# Designing a minibinder against a Zn-ribbon OB-fold protein

The target, a Zn-ribbon domain-containing OB-fold protein from a Caldilineae bacterium: MSPHSFTHAEYLAHLQNHVLAASRCQNCGELYLPPRPLCRRCFAQDMRWEELSGRGELVAFTVVHIVPSAMLEAGYDQDRPYVSGLVRLEEGPTISALITGVDAHHPETIRVGSQVRVVFPRGDQDPGPAPLVFEVVSES

The starting binder, 83 residues long: GRHYIDIRASEEFPDELIRAVQLLALSVLERLERGEINADEVEREFRRALRPYEEEYNFRFEITAGPPDKDGNITIKLVIERR

Predicted starting complex, target first:
């Protein structure tokens, strides 16, 4: 096992430094996100952090609403819906993330195949449990 | 988008449950897109995967798939309620 072990804490530290980082096997070239200290393909322990571009493609999404039962039965939606999606990164791995830059109230306007980019934590206030975020890249 | 799942929860369930449901829903959508399962298998996939969570979190769920719209898009509604 590598002394640095490629932990979740190290991954989050990279995010705080505005780096989306994955582990790359130096023996066979496999790339892992979430990062791994041991290659699953060839079992080598020679892994290194690699900075990813932060770009990918939205390949699936869900819209989530949290609505009190009484309002749901009345057909009423007063929560703030949000979008969770699968992102296939340019480098190959697929990961889940919160998706921004979309209209969760009109999911028919959200397109699978949309280009997305990582959104890094803003500032050093509240870097904690924030989910991984990608935003849809739009052109106006 | 051709498919998405509209997830509606009747209250603020624990984040762990909502995240598990979201991840399952995304997995199902990817398999639908790849042709590994078809629309009539979706409910079975959810029931199989969520069974352990139903007991732990005392919830029930319903899944409804709408007909394809004019562009072939299908909306799947998943409603989660405290039992």
């Amino acid at each position: 096992m590598s002394p640095h072990s490629f932990t979740h804490a190290e991954y989050l530290a990279h995010l705080q430094n505005h780096v989306l980082a994955a582990s790359r096997c130096q023996n066979c070239g496999e790339l892992y996100l979430p990062p791994r200290p041991l290659c699953r393909r060839c079992f080598a322990q020679d892994m290194r952090w690699e900075e990813l571009s932060g770009r990918g493609e939205l390949v699936a999404f869900t819209v989530v609403h949290i609505v009190p039962s009484a309002m749901l039965e009345a057909g009423y939606d007063q929560d703030r819906p949000y979008v969770s999606g699968l992102v296939r990164l340019e480098e190959g791995p697929t990961i889940s993330a919160l998706i921004t830059g979309v209209d969760a109230h009109h999911p028919e306007t959200i397109r699978v195949g949309s280009q997305v980019r990582v959104v890094f934590p803003r500032g050093d206030q509240d870097p904690g449990p924030a989910p991984l975020v990608f935003e849809v890249v739009s052109e106006s | 988008g051709r498919h998405y799942i509209d997830i509606r929860a009747s209250e603020e369930f624990p984040d762990e449950l909502i995240r598990a449901v979201q991840l399952l829903a995304l997995s199902v959508l990817e398999r639908l897109e790849r042709g590994e399962i078809n629309a009539d298998e979706v409910e079975r996939e959810f029931r199989r995967a969520l069974r352990p969570y139903e007991e732990e979190y005392n919830f029930r769920f319903e899944i409804t798939a709408g007909p394809p719209d004019k562009d072939g898009n299908i909306t799947i509604k998943l409603v989660i309620e405290r039992r």

The site centers on the target strand running from Ala60 to Val64 and the loop that follows. The binder's first strand pairs with this stretch through backbone hydrogen bonds, while its first helix lies across the neighboring sheet, near target Tyr82 to Arg88.

Every structure and binding verdict here is computed from a model of the interface, not measured. Each trial alters the parent sequence, meaning the best binder so far.

## The paired strand and its surroundings

We begin with Y4R, E11M and L26M together. Binder Tyr4 rests on target Phe61, Val63 and Pro107, Glu11 grazes target Ile66 and Val67, and Leu26 sits against target Ala60, Phe61, Thr62, Ser84, Gly85 and Leu86. Is this variant expected to bind less well than the parent sequence? Yes, far weaker binding is predicted. No reliable pose emerges. Disturbed hydrophobic packing is a plausible cause, but no single replacement can be blamed.

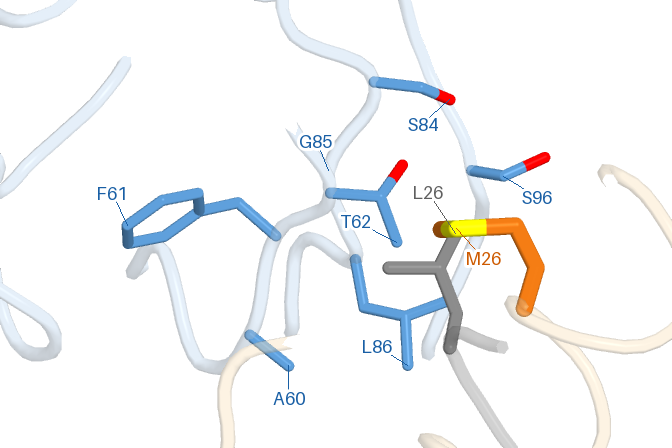
L26M beside target Ala60, Thr62 and Leu86, with the old side chain gray, the new one orange and target residues blue. These views use one predicted model apiece and draw its polar contacts as dashes; the text goes by what most predictions agree on, which may be fewer bonds.

Now take R8Y, E11W and A25V. Binder Arg8 lies on target His65 and forms a salt bridge with Asp77, Glu11 skims the target loop, and Ala25 brushes target Thr62. Is this variant predicted to be worse at binding? Yes, far worse. Tyr8, Trp11 and Val25 meet target His65, Val67 and Thr62 respectively, but the salt bridge disappears, as does binder Asp6's hydrogen bond to His65. Those losses may outweigh the added packing, though the replacements cannot be judged separately.

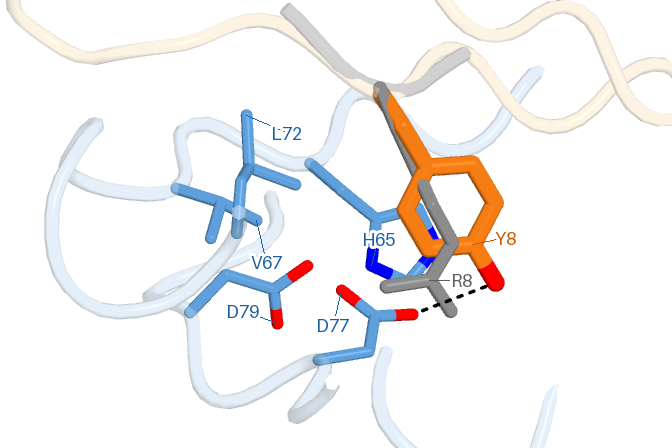
R8Y near target His65 and Asp77.

Binder Ile7 packs against target Thr62 and Val64, and its backbone pairs with Val63 and His65. Is I7N expected to be a poorer binder? Yes, a much poorer one. The model finds no dependable placement for it, probably because a polar amide cannot supply isoleucine's hydrophobic packing.

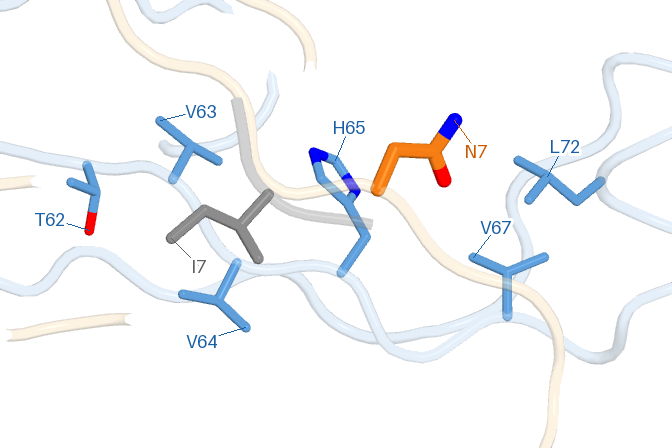
I7N near target Thr62 and Val64, with the variant laid onto the earlier design's pose.

Y4E, on its own, removes the binder ring that covers target Phe61, Val63 and Pro107. Is it expected to bind less well? Yes, far weaker binding is predicted. Again the pose is uncertain. A charge likely suits this nonpolar patch badly, which would also fit the earlier variant carrying Arg4.

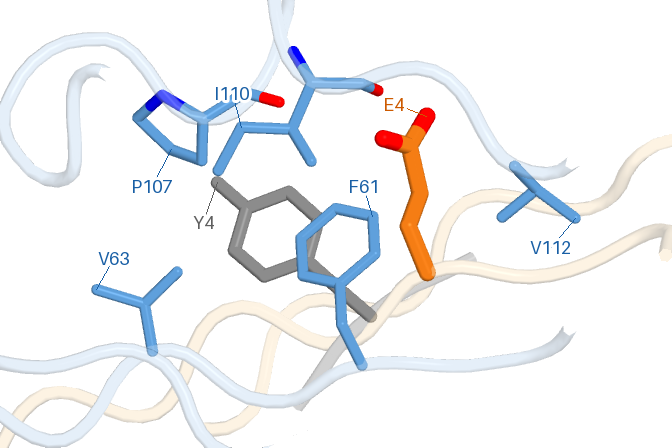
Y4E beside target Phe61, Val63 and Pro107.

Binder Arg2, in the opening loop, has no lasting contact with the target. Is R2N predicted to be worse at binding? No, it is predicted to be better, and it becomes the parent sequence. Asn2 hydrogen-bonds to the backbone of target Ile110 and Val112 and leans on Val112; its short amide seems well sized for this loop. Farther away, binder Asp15 gains contacts with target Pro68 and Ser69, while binder Ala9 loses a backbone bond to target His65.

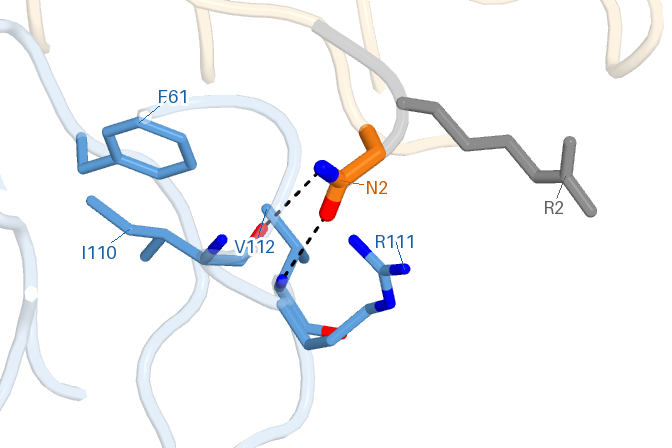
R2N beside target Ile110, Arg111 and Val112.

With Asn2 in place, I7N returns, again replacing the binder side chain that rests on target Thr62 and Val64. Is the variant expected to be a poorer binder this time? Yes, far poorer. Asn7 touches target Ile66 but loses the backbone pairing with Val63 and His65. Ile7's packing apparently helps hold the strands in register.

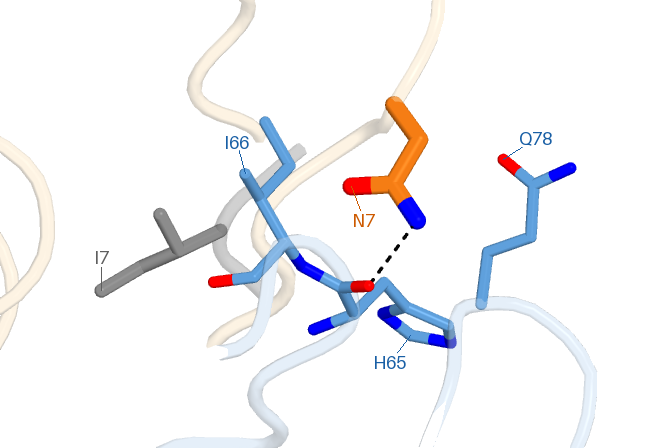
I7N near target His65 and Ile66, with the old binder laid onto the new pose.

## Where helix and strand meet the sheet

Binder Leu23, on the first helix, only just reaches target Ser96. Is L23R expected to bind less well? Yes, weaker binding is predicted. Arg23 finds no steady partner, and binder Ala9 and Asp15 lose contacts around target Ile66 to Ser69. The local contacts do not explain these distant changes.

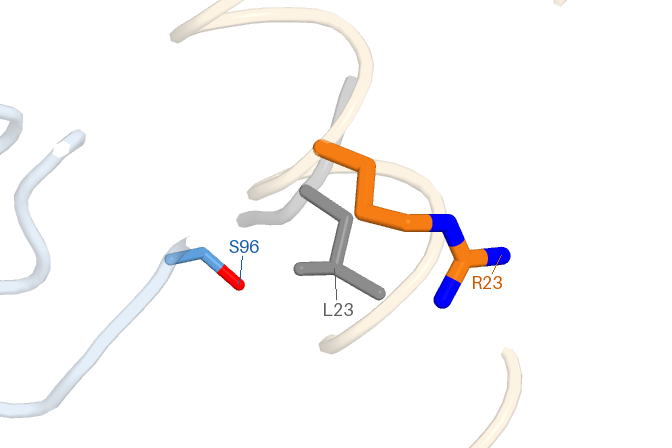
L23R near target Ser96.

L26I alters the binder leucine that spans target Ala60 to Thr62 and Ser84 to Leu86. Is this isomer predicted to be worse at binding? Yes, far worse. Ile26 keeps target Thr62, Gly85 and Leu86 but loses Ala60, Phe61 and Ser84, even as binder Arg8 regains its salt bridge. Isoleucine branches closer to the backbone and probably cannot fill the same space.

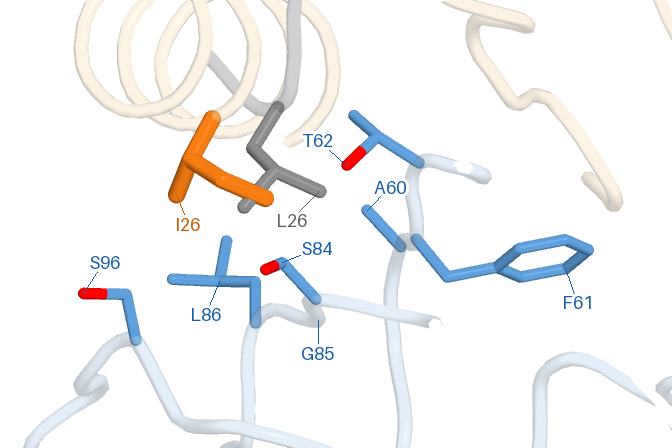
L26I against target Ala60 to Thr62 and Ser84 to Leu86.

I7T puts a smaller, partly polar branched residue where binder Ile7 meets target Thr62 and Val64. Is it expected to be a poorer binder? Yes, poorer, though the drop is smaller than with asparagine. Thr7 preserves the backbone pairing but loses the side-chain packing, and binder Gln22 leaves target Ser84. Branching may sustain the strand without supplying enough hydrophobic surface.

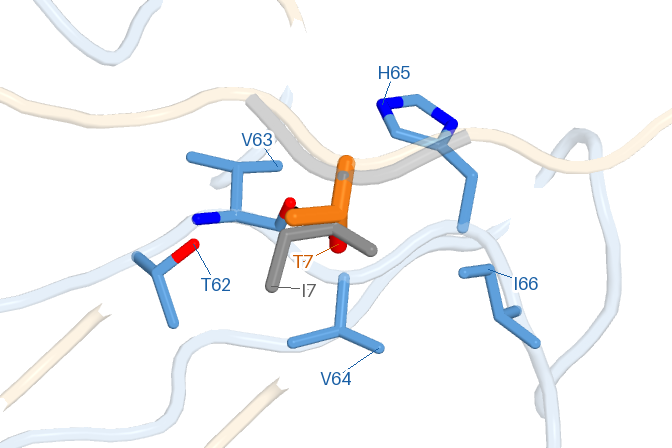
I7T beside target Thr62, Val63 and Val64.

Next come D6E, R19Y and A65L together. Binder Asp6 hydrogen-bonds to target His65, while binder Arg19 and Ala65 have no consistent target contact. Is this variant expected to bind less well? No, better binding is predicted, and all three replacements enter the parent sequence. Tyr19 settles on target Pro68, Glu6 merely grazes target Val63, His65 and Pro107, and binder Leu65 stays out of contact. An aromatic ring against proline is an appealing explanation, but this trial does not isolate it.

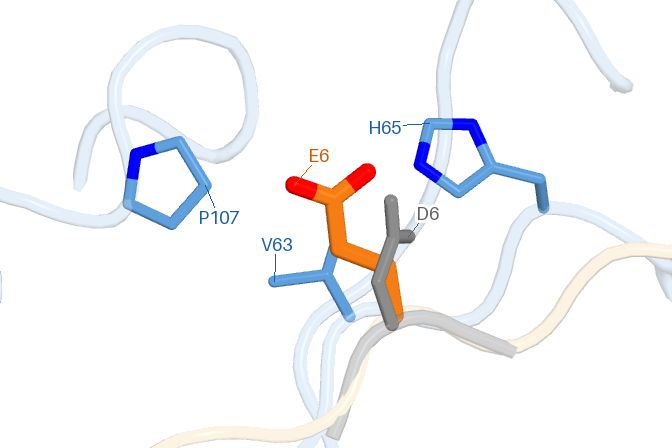
D6E near target Val63, His65 and Pro107.

Binder Ala9, on the paired strand, rests against target Ile66. Is A9Q predicted to be worse at binding? Yes, far worse. Gln9 hardly reaches Ile66, although binder Ile7 now contacts it. There may be too little room here for a long polar side chain.

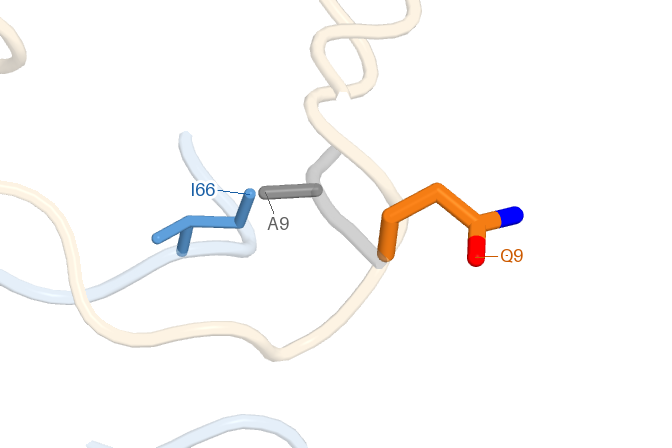
A9Q beside target Ile66.

L26I is now tried in the updated parent sequence, whose Leu26 still covers target Ala60 to Thr62 and Ser84 to Leu86. Is it expected to be a poorer binder here? Yes, much poorer. Ile26 again retains only target Thr62, Gly85 and Leu86, which strengthens the inference that shape matters at this position.

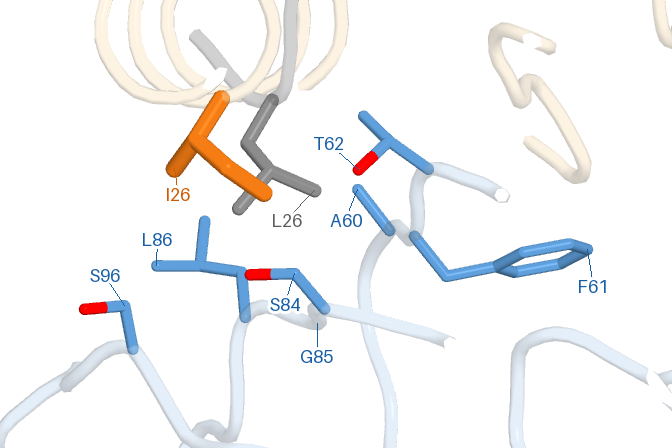
L26I near target Thr62, Gly85 and Leu86.

L26F offers a ring to the same target patch that binder Leu26 covers. Is it expected to bind less well? Yes, weaker binding is predicted, though the drop is milder than with isoleucine. Phe26 keeps all of leucine's partners and adds target Ser96. The contacts alone do not explain the decline; perhaps the rigid ring fits less comfortably.

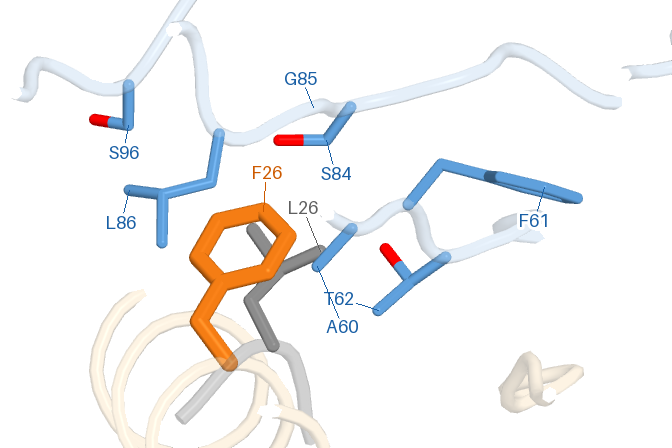
L26F against target Phe61, Leu86 and Ser96.

I7Y enlarges the binder side chain lying on target Thr62 and Val64. Is it predicted to be worse at binding? Yes, far worse. Tyr7 keeps the backbone pairing and touches target Val64 and Ile66, but gives up Thr62. Together with asparagine and threonine, it suggests a space suited to a medium-sized aliphatic group.

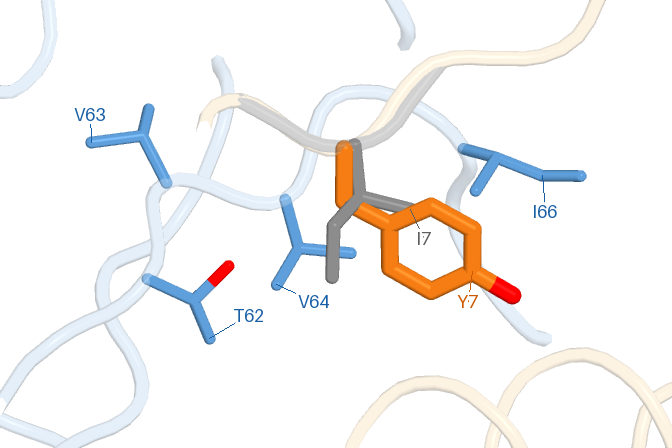
I7Y beside target Thr62, Val64 and Ile66.

L26Y brings both a ring and a hydroxyl to binder Leu26's patch around target Thr62 and Gly85. Is it expected to be a poorer binder? Yes, far poorer. Tyr26 hydrogen-bonds to the backbone of target Ser84 but loses Thr62, and binder Gln22 loses its hydrogen bond to target Tyr82. The hydroxyl seems to worsen the fit of an already bulky ring.

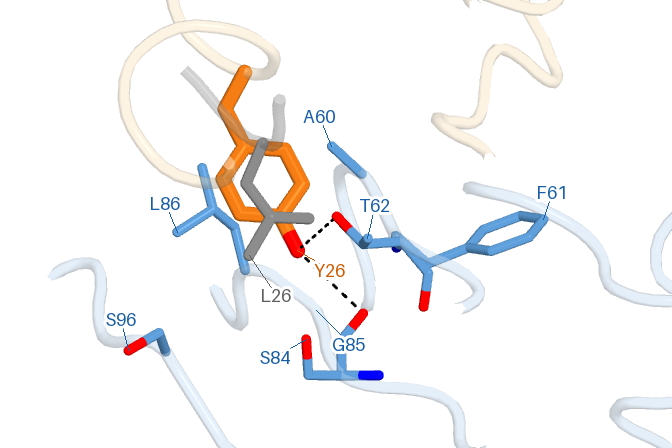
L26Y near target Thr62, Ser84 and Leu86.

## The loop around target Ile66 and Pro68

Y19F removes the hydroxyl from the binder ring resting on target Pro68. Is it expected to bind less well? No, comparable binding is predicted, and the parent sequence keeps Tyr19. Phe19 stays on Pro68 and also reaches target Ala70, suggesting that the hydroxyl contributes little.

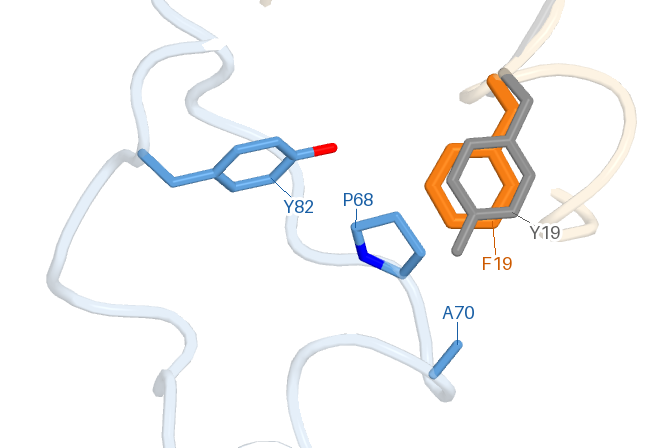
Y19F beside target Pro68 and Ala70.

A9G removes the binder methyl group that touches target Ile66. Is it predicted to be worse at binding? No, it is predicted to be better, and the replacement is kept. Gly9 only brushes target Ile66 and Gln78, while binder Ile7 and Ile80 now pack against Ile66. Glycine may leave room for these larger groups to close in. Ile7 also gained that contact with Gln9, so it cannot be the whole explanation.

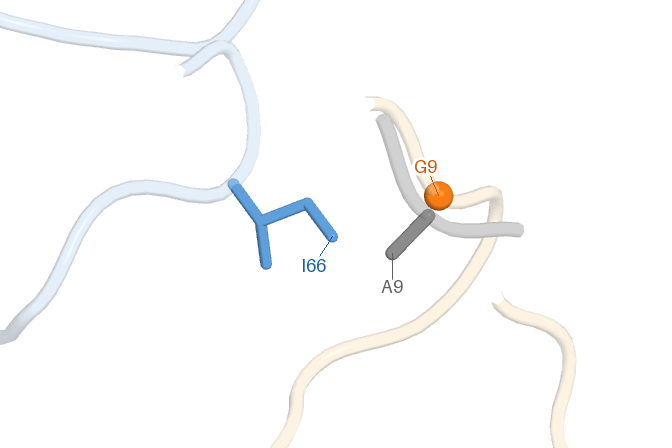
A9G beside target Ile66.

## The whole interface

The best design overall carries R2N, D6E, A9G, R19Y and A65L. It has a confidently modeled interface and is predicted to bind far better than the starting binder.

Its sequence: GNHYIEIRGSEEFPDELIYAVQLLALSVLERLERGEINADEVEREFRRALRPYEEEYNFRFEITLGPPDKDGNITIKLVIERR

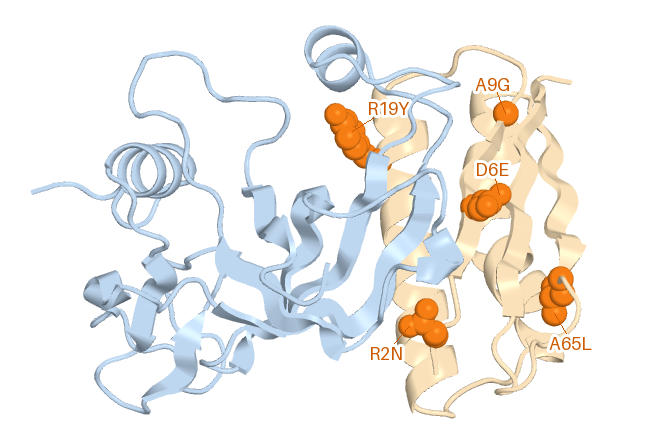
The final complex, with the target pale blue, the binder pale orange and side chains that differ from the start as orange spheres.

The predictions favor a binder strand paired with target Val63 and His65, supported by closely fitted hydrophobic side chains. These are Tyr4 on target Phe61 and Pro107, Ile7 on target Thr62, Val64 and Ile66, and helical Leu26 across target Ala60 to Thr62 and Ser84 to Leu86.

Around that core, they favor a short amide at binder position 2 for the backbone of target Ile110 and Val112, and glycine at position 9, where target Ile66 nestles among binder Ile7, Phe13, Ile18 and Ile80. Tyrosine and phenylalanine at binder position 19 serve about equally against target Pro68. Binder Arg8, Asp15 and Gln22 supply hydrogen bonds to target His65, Ser69, and Tyr82 and Ser84 respectively, though none is tested alone.

The predictions argue against charge at binder position 4, polar or bulky residues at 7, a long side chain at 9, arginine at 23, and isoleucine or a ring at 26. On this target, a close fit appears to count for more than touching additional residues.